# Minibinder design against a Eubacteriales GIY-YIG domain-containing protein

Target sequence: MAGCTTLSVRNAMYWVYILHCADHTLYTGSTPRLERRIQEHNQGSGAKYTRGRRPVSLRQAWIVENRSQALRLEAFIKKLTRKEKEYLIDDPQDLLRLAKEKGYDFVIKIGDKSD

Starting binder: DIIDAQIEVVRLLLKQNQYGYKPGIMRDYLAVLKALKEEGREKEARELFEEIKSAVAKYEDKLSPEAKEALRKMEELFQ

Structure prediction before any mutation:
């Protein structure tokens, strides 16, 4: 067998985010470039859903370490009810607990917890 | 850098103002300020805190007790 070369790959952090749309609905997405993605949504080059519901504004975001976790977290949030999404927007530290209760197991990083 | 990514979220929320004063968001601000100070990035922490104060001042009469407590804890970080 040929020897394996270990490649050093930079960790690409992803944001999973919730936007408030002009019609007061919520949109969930994920991206490696949060500010640019929000600009794309507002310019009409984002998602089909947000294109007709501009302007959009950020309600909350979580940071995860890779694309796989971002897609899993995005899918989890998309399944939540509006009431549950509003709860997590206001209490973002509860996301991991709620995810485990519903059978998801992933690692998230939000703006703290190093204490 | 995770802290830089967190700062980006903070600044985007501050630009929008209408949600930037909610208690969960205010606790996010506090956590980022603590992380900056813990890493020795004191000037950046003070600058970001001034941005937070300026943005939140318009909503002072709407702050919940929990949001006010978070703001007070931020103030304590800088004496």
């Amino acid at each position: 067998m040929a020897g394996c070369t270990t490649l050093s790959v930079r960790n690409a952090m992803y944001w999973v985010y919730i936007l408030h749309c002009a019609d007061h609905t919520l949109y969930t997405g994920s991206t490696p470039r949060l500010e640019r993605r929000i600009q794309e949504h507002n310019q009409g080059s984002g998602a089909k859903y947000t294109r007709g519901r501009r302007p959009v504004s950020l309600r909350q975001a979580w940071i995860v370490e890779n694309r796989s976790q971002a897609l899993r977290l995005e899918a989890f949030i998309k399944k939540l009810t509006r009431k549950e999404k509003e709860y997590l927007i206001d209490d973002p530290q509860d996301l991991l607990r709620l995810a485990k209760e519903k059978g998801y197991d992933f690692v998230i990083k939000i703006g703290d917890k190093s204490d | 850098d995770i802290i830089d990514a967190q700062i980006e979220v903070v600044r985007l929320l501050l630009k929008q103002n209408q949600y930037g004063y909610k208690p969960g968001i205010m606790r996010d601000y506090l956590a980022v300020l603590k992380a900056l100070k813990e890493e020795g990035r004191e000037k950046e922490a003070r600058e970001l805190f001034e941005e937070i104060k300026s943005a939140v001042a318009k909503y002072e009469d709407k702050l919940s007790p929990e949001a006010k407590e978070a703001l007070r804890k931020m103030e304590e970080l800088f004496q």

All structures and binding outcomes here are computed predictions, with no experiment behind them.

## Helix 1 and the adjoining loop

Step 1 changes the binder's Gln6 to Leu and Leu12 to Met. With the starting design as the baseline, the pair sharply lowers predicted affinity. In the parent, the best design so far, Gln6 lies against target Ile63 and Gly111 and hydrogen-bonds to the Ile110 backbone, while Leu12 rests on target Leu34, Glu35 and Leu58. The variant cannot be placed reliably. Leucine cannot make that hydrogen bond and methionine is more flexible, so either could be responsible.

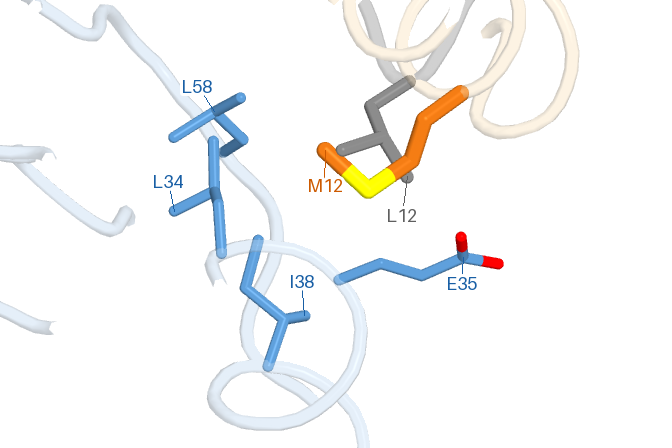
Leu12 to Met beside target Leu34, Glu35, Ile38 and Leu58, with the old side chain gray, the new one orange and target residues blue. Here and below, any dashes link polar atoms that lie close in one sampled model; only those that persist from model to model count as bonds in the text.

Step 2 makes Ile2 to Ala and Gly24 to Arg, which greatly decreases the binder's computed affinity. Ile2 covers target Met13, Ile63 and Lys109, whereas Gly24, in helix 2, only grazes target Asp90. No dependable binding mode emerges. Alanine may give up too much nonpolar surface, or arginine may need room that glycine does not.

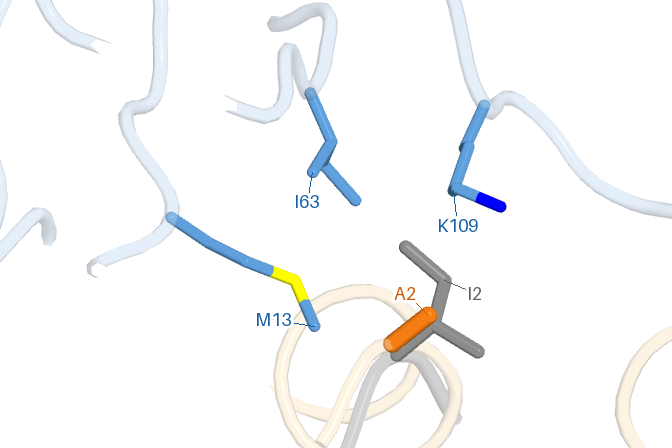
Ile2 to Ala near target Met13, Ile63 and Lys109.

Step 3 changes Lys22 to Met, and the variant is predicted to be a weaker binder than the parent. Neither side chain keeps a consistent contact from this loop position. Elsewhere, binder Val9 gains contact with target Trp15, and Ala5 loses its backbone hydrogen bond to it. Local contacts do not explain the result, although losing a positive charge near target Asp90 could matter.

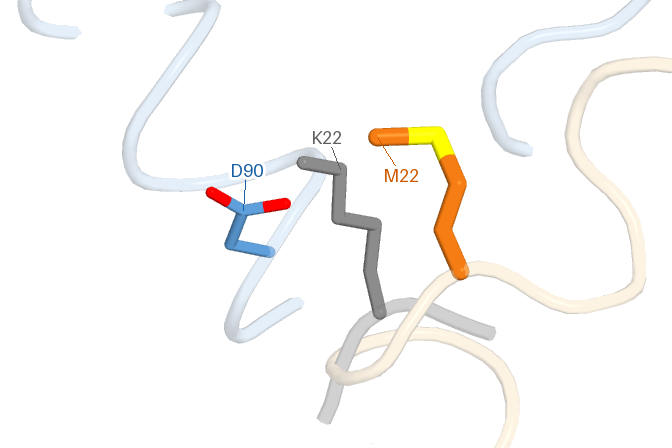
Lys22 to Met near target Asp90.

## The target's Trp15 patch and the face of helix 2

In step 4, Ala5 to Val with Asp28 to Glu yields a binder expected to grip much less firmly. Ala5 sits against target Trp15 and Ile63, with its backbone hydrogen-bonded to Trp15, and Asp28 hydrogen-bonds to target Gln60. The new complex is too uncertain to interpret. Valine branches next to the backbone and may crowd Trp15, but this step cannot separate the two substitutions.

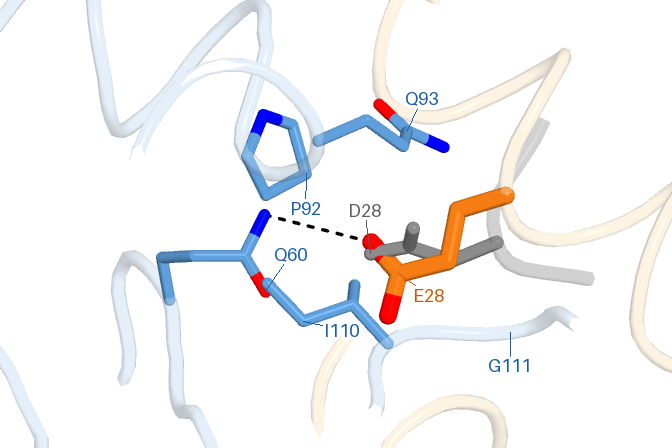
Asp28 to Glu near target Gln60, Pro92 and Gln93.

Step 5, Ala5 to Glu with Gln6 to Ala, leaves the design a weaker binder in the model. Glu5 merely brushes target Trp15, and Ala6 scarcely reaches Trp15 and Ile110, so both positions lose their hydrogen bonds and their hold on Ile63. The binder shifts: Val9 moves from target Ala61 to Trp15 and Leu34, Leu12 leaves Leu34, and Glu8 loses its bond to the target's Glu35 backbone. Together the substitutions appear to unseat helix 1.

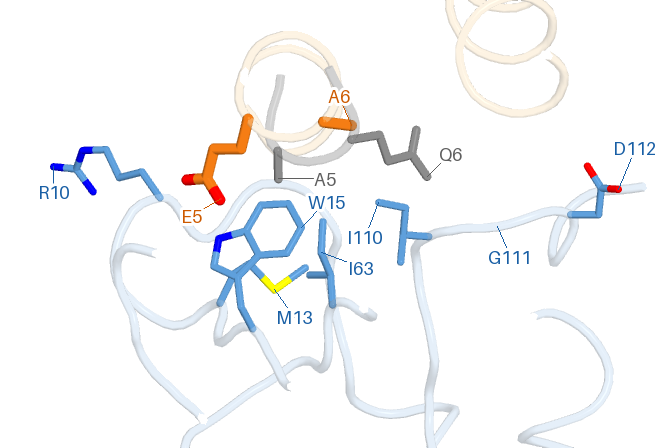
Ala5 to Glu and Gln6 to Ala near target Trp15, Ile63, Ile110 and Gly111.

Step 6 introduces Val9 to Ala, which should make binding weaker. Valine reaches target Ala61, but alanine touches Trp15 instead. Binder Ala5 loses its backbone bond to Trp15, and a new hydrogen bond from Arg27 to the target's Asp90 backbone does not compensate. Position 9 probably needs enough bulk to seat the helix.

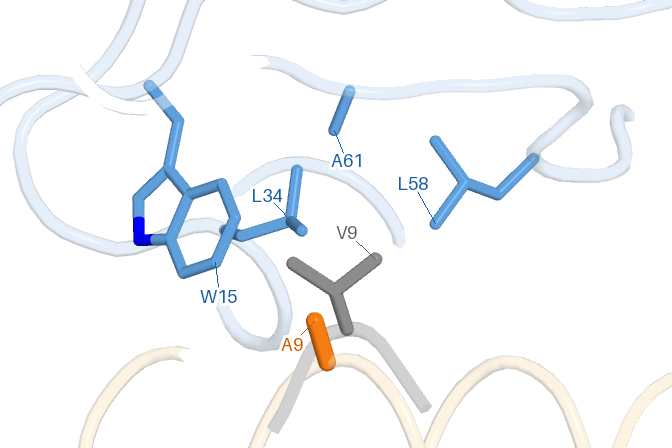
Val9 to Ala among target Trp15, Leu34, Leu58 and Ala61.

Step 7 combines Gly24 to Met and Ala31 to Gln, and predicted affinity falls far below the parent's. Gly24 lies at the fringe of target Asp90, and Ala31 rests against target Asp112. The variant finds no convincing placement. Both substitutions enlarge small residues on helix 2, which may prevent a close approach.

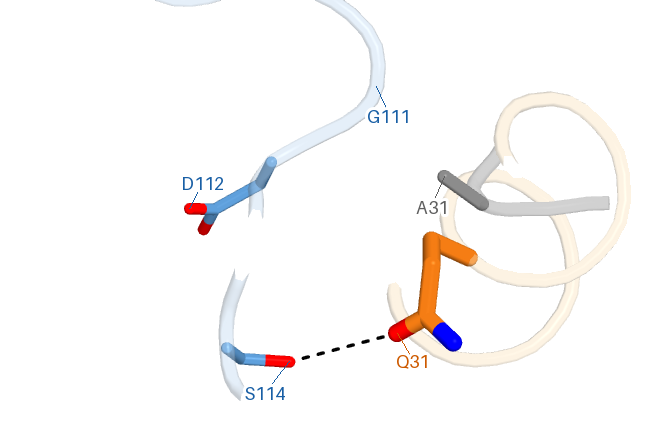
Ala31 to Gln near target Gly111, Asp112 and Ser114.

In step 8, Ile2 to Trp and Val32 to Gln greatly decrease modelled affinity, leaving the binding mode uncertain. Tryptophan may be too bulky for the site Ile2 occupies by target Met13, Ile63 and Lys109. Val32 has no regular target contact, but a polar replacement could disturb the binder's own fold.

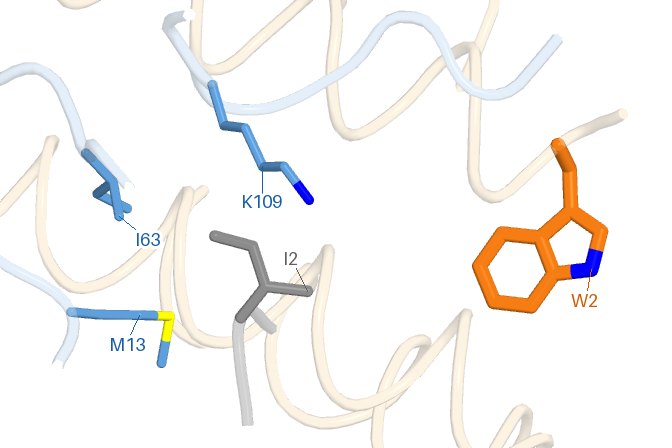
Ile2 to Trp, overlaid on the parent's pose, near target Met13, Ile63 and Lys109.

Step 9 makes Ala5 to Ile and Ala31 to Leu, and this variant is predicted to be by far the weaker binder. It has no trustworthy pose. The two alanines lie directly against the target, one at Trp15 and Ile63 and the other at Asp112. Extra hydrophobic bulk presumably cannot help where there is little space, although either site could be the limiting one.

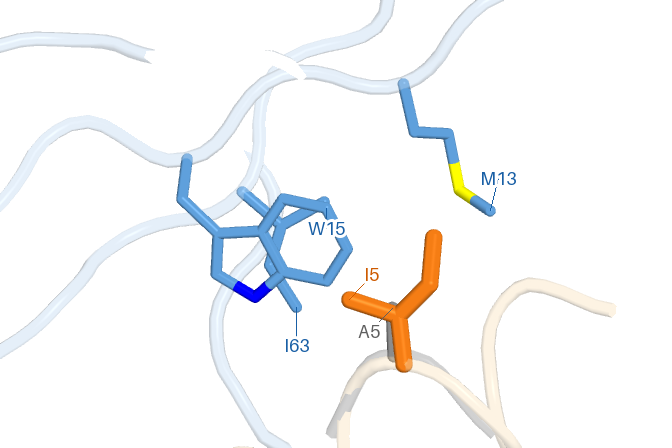
Ala5 to Ile, overlaid on the parent's pose, near target Met13, Trp15 and Ile63.

## Along the target's Leu58 strand

In step 10, Leu13 to Ile yields a binder expected to hold the target far less firmly. Leu13 leans on target Leu58, and with isoleucine the complex is no longer well defined. The two residues are isomers, which points to shape as the cause. Branching closer to the backbone may spoil the fit, and it also suits a helix less well.

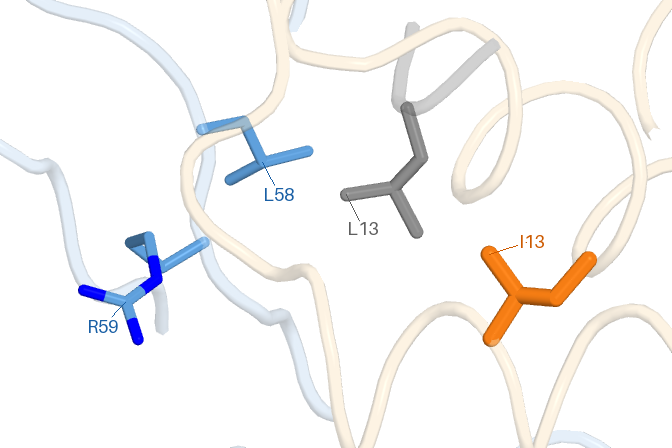
Leu13 to Ile, overlaid on the parent's pose, near target Leu58 and Arg59.

Step 11, Leu12 to Phe with Ile25 to Phe, leaves a much weaker binder by prediction. Leu12 fits among target Leu34, Glu35 and Leu58, while Ile25 skims target Arg59, Gln60 and Ile89. No reliable pose remains. A rigid aromatic ring may be hard to accommodate at either position.

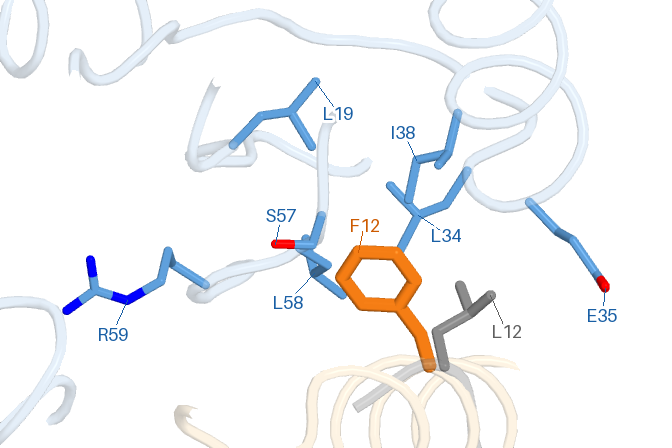
Leu12 to Phe, overlaid on the parent's pose, near target Leu34, Glu35, Ile38 and Leu58.

Step 12 adds Glu8 to Lys and Gln16 to Trp, which should make binding much weaker. Glu8 touches target Trp15 and hydrogen-bonds to the Glu35 backbone, despite their like charges. Gln16 lies along target Ser57 and Leu58, bonding to the latter's backbone. The variant cannot be positioned with confidence. Lysine would remove the repulsion, but any benefit may be outweighed by losing these contacts.

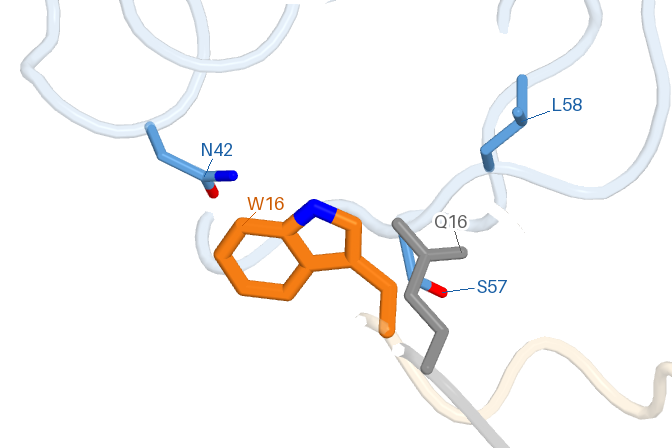
Gln16 to Trp, overlaid on the parent's pose, near target Asn42, Ser57 and Leu58.

## The binder's loop and the helices on either side

Step 13 changes Tyr19 to Ser, which greatly raises predicted affinity, and the variant becomes the parent. Tyrosine lies against target His20 and Arg59 and hydrogen-bonds to His20, whereas serine makes no lasting contact. Binder Leu13 now reaches target Gln60, Ile25 settles against Asp90, and Asp28 switches its hydrogen bond from Gln60 to Gln93, though Gln16 loses its packing against Leu58. The ring may have been keeping the rest of the binder from a better fit.

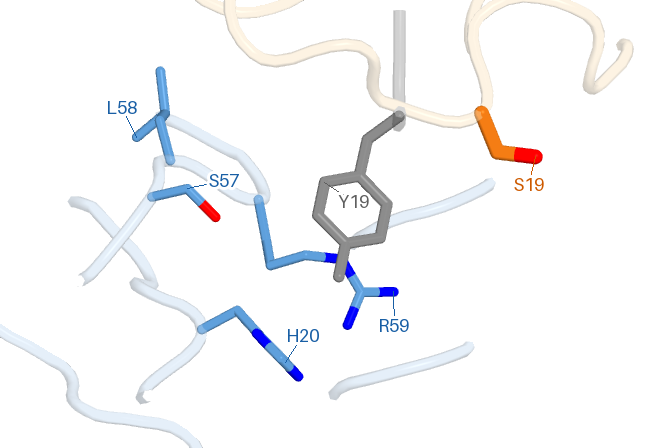
Tyr19 to Ser near target His20, Ser57, Leu58 and Arg59.

In step 14, Ile3 to Leu and Asp28 to Glu increase computed affinity, and both are carried forward. Position 3 stays out of the interface. Glu28 keeps the contact with target Pro92 and hydrogen-bonds to Gln60 instead of Gln93. Binder Asn17 gains contact with target Arg59 and a bond to its backbone, while Ile2 slips off Ile63. Either substitution could account for the gain. The tolerance of Glu28 casts suspicion on Val5 in step 4, although the parent differs.

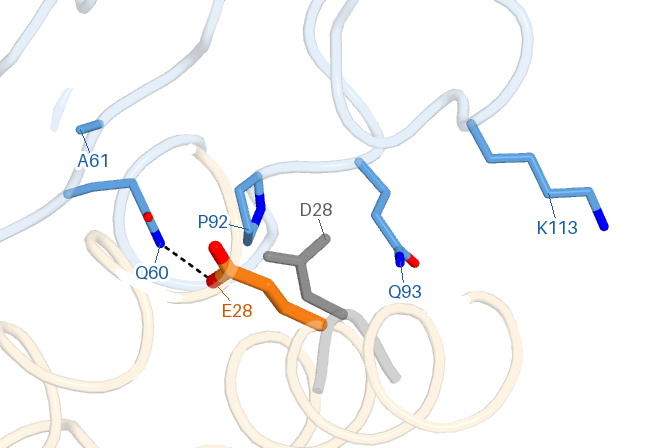
Asp28 to Glu near target Gln60, Ala61, Pro92 and Gln93.

Step 15 makes Ile2 to Val and Glu8 to Leu, and the variant is probably the weaker binder. Val2 retains target Met13 and Lys109. Leu8 still touches target Trp15 and removes the repulsion with Glu35, but loses the hydrogen bond to that residue's backbone. Binder Asn17 also lets go of target Arg59. These lost contacts may matter more than the charge relief.

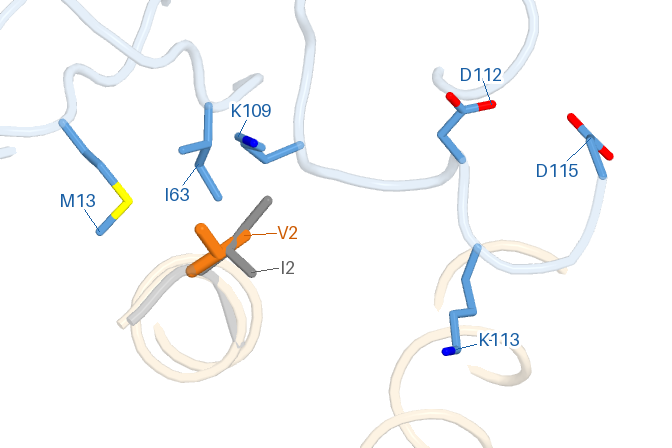
Ile2 to Val near target Met13, Ile63 and Lys109.

In step 16, Gln18 to Pro with Glu28 to Leu yields a binder predicted to grip more firmly, and it becomes the parent. Gln18 has no stable contact by this stage, but Pro18 rests against target Arg59. Leu28 gives up the bond to target Gln60 and stays against Pro92, a suitable nonpolar partner. Binder Gln16 adds a backbone bond to Arg59, Ile2 regains Ile63 and Gln6 meets Ile110, while Glu8 leaves Trp15. Proline may stiffen the loop usefully, but the credit cannot be divided.

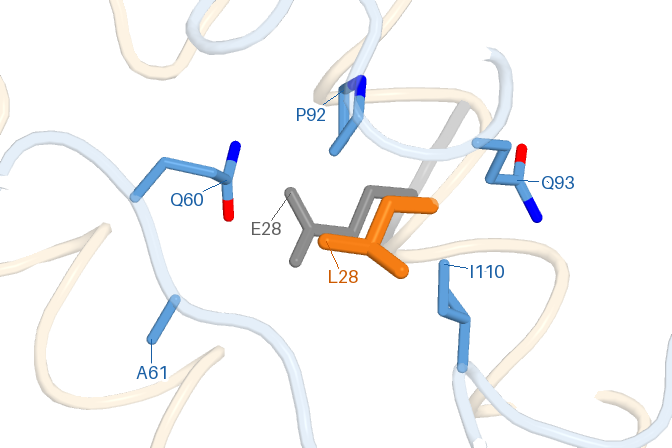
Glu28 to Leu near target Gln60, Pro92 and Gln93.

## Around the target's Glu35, Asp90 and Trp15

Step 17, Leu12 to Glu, leaves a far weaker binder in the prediction. Leucine covers target Leu34, Glu35 and Leu58. Glutamate touches Ile38 and Leu58 but brings a negative charge close to Glu35. Binder Gln16 loses its contact with Leu58 and its bonds to Leu58 and Arg59, and the only gain elsewhere is a bond from Ser19 to target Asp90. A carboxylate appears ill suited to this largely nonpolar site with an acidic neighbor.

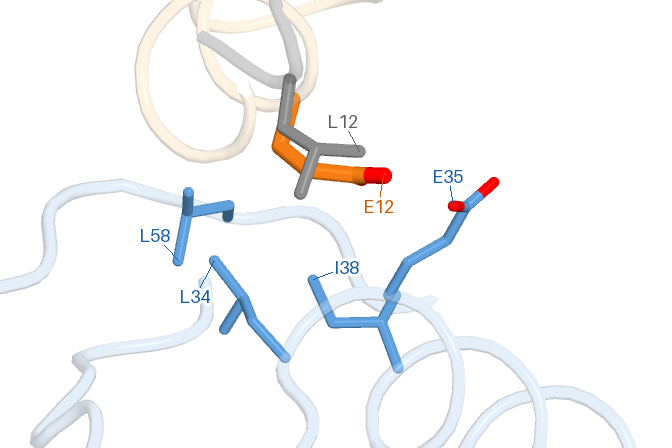
Leu12 to Glu among target Leu34, Glu35, Ile38 and Leu58.

Step 18 adds Ile25 to Val and Arg27 to Asn, which should make little difference to binding, and the parent stays. Val25 remains against target Asp90 but lacks the backbone-to-backbone hydrogen bond that Ile25 makes there. Asn27 gives up the salt bridge to target Asp91 and only grazes Gln93. Neither interaction seems essential.

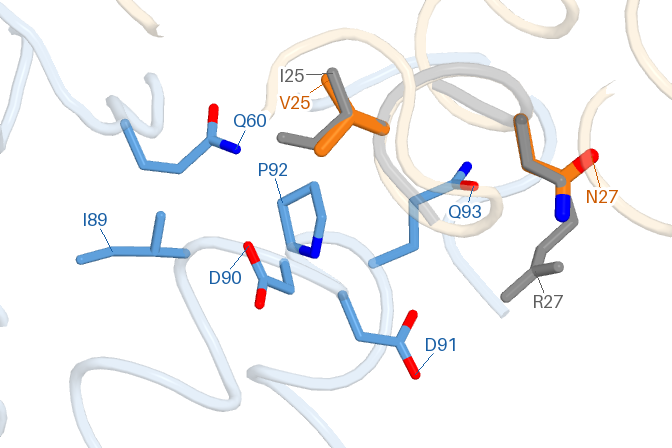
Ile25 to Val and Arg27 to Asn near target Asp90, Asp91 and Gln93.

Step 19 changes Asp1 to Ser and Val9 to Thr, keeping predicted affinity near baseline, and neither is retained. Position 1 hardly meets target Met13 in either form. Thr9 trades contact with target Ala61 for a hydrogen bond to Trp15. Binder Glu8 regains Trp15, but Ala5 loses its bond to it, Ile2 leaves Ile63, and Leu12 leaves Leu58. Threonine's valine-like shape and added hydroxyl may explain why it fares better than alanine.

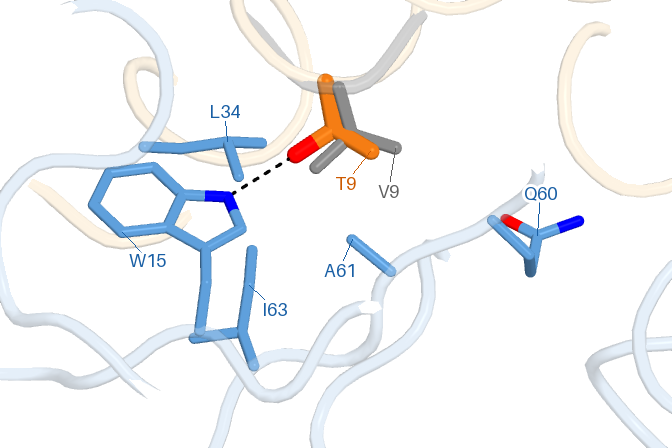
Val9 to Thr near target Trp15, Leu34, Ala61 and Ile63.

## What the target asks of a binder

The best design is the one from step 16: DILDAQIEVVRLLLKQNPSGYKPGIMRLYLAVLKALKEEGREKEARELFEEIKSAVAKYEDKLSPEAKEALRKMEELFQ

It carries Ile3 to Leu, Gln18 to Pro, Tyr19 to Ser and Asp28 to Leu. Its interface is modelled with confidence, and it is predicted to bind far better than the starting design.

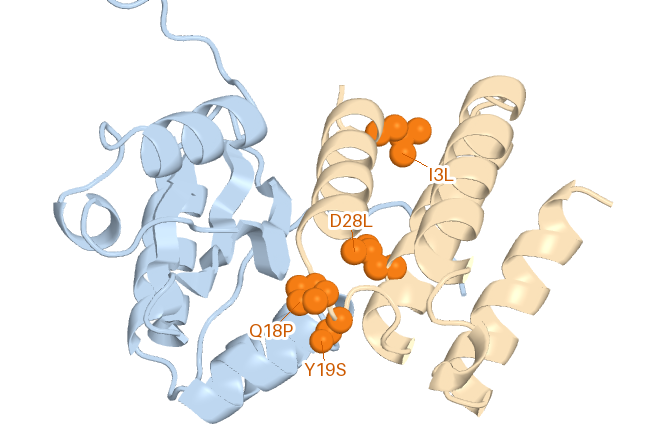
The final complex, with the target pale blue, the binder pale orange and side chains that differ from the start as orange spheres.

The predictions favor a closely fitted helix 1. Binder Ile2, Ala5 and Gln6 cover the target's Met13, Trp15, Ile63 and Ile110, and position 9 needs roughly valine's size, near Ala61. Leucines at 12 and 13 meet target Leu58, while Glu8 and Gln16 hydrogen-bond to the target's backbone. Single substitutions argue against Ala9, Glu12 and Ile13.

In the loop, the models favor serine over tyrosine at 19, with Asn17 and Pro18 against target Arg59. Lys22 is worth keeping, and it forms a salt bridge with target Asp90 in the final complex. On helix 2, Ile25 meets Asp90 and Leu28 meets Pro92, while the salt bridge from Arg27 appears dispensable. Paired substitutions suggest, less firmly, avoiding larger residues at 5, 24 and 31 and aromatic rings at 2, 12, 16 and 25.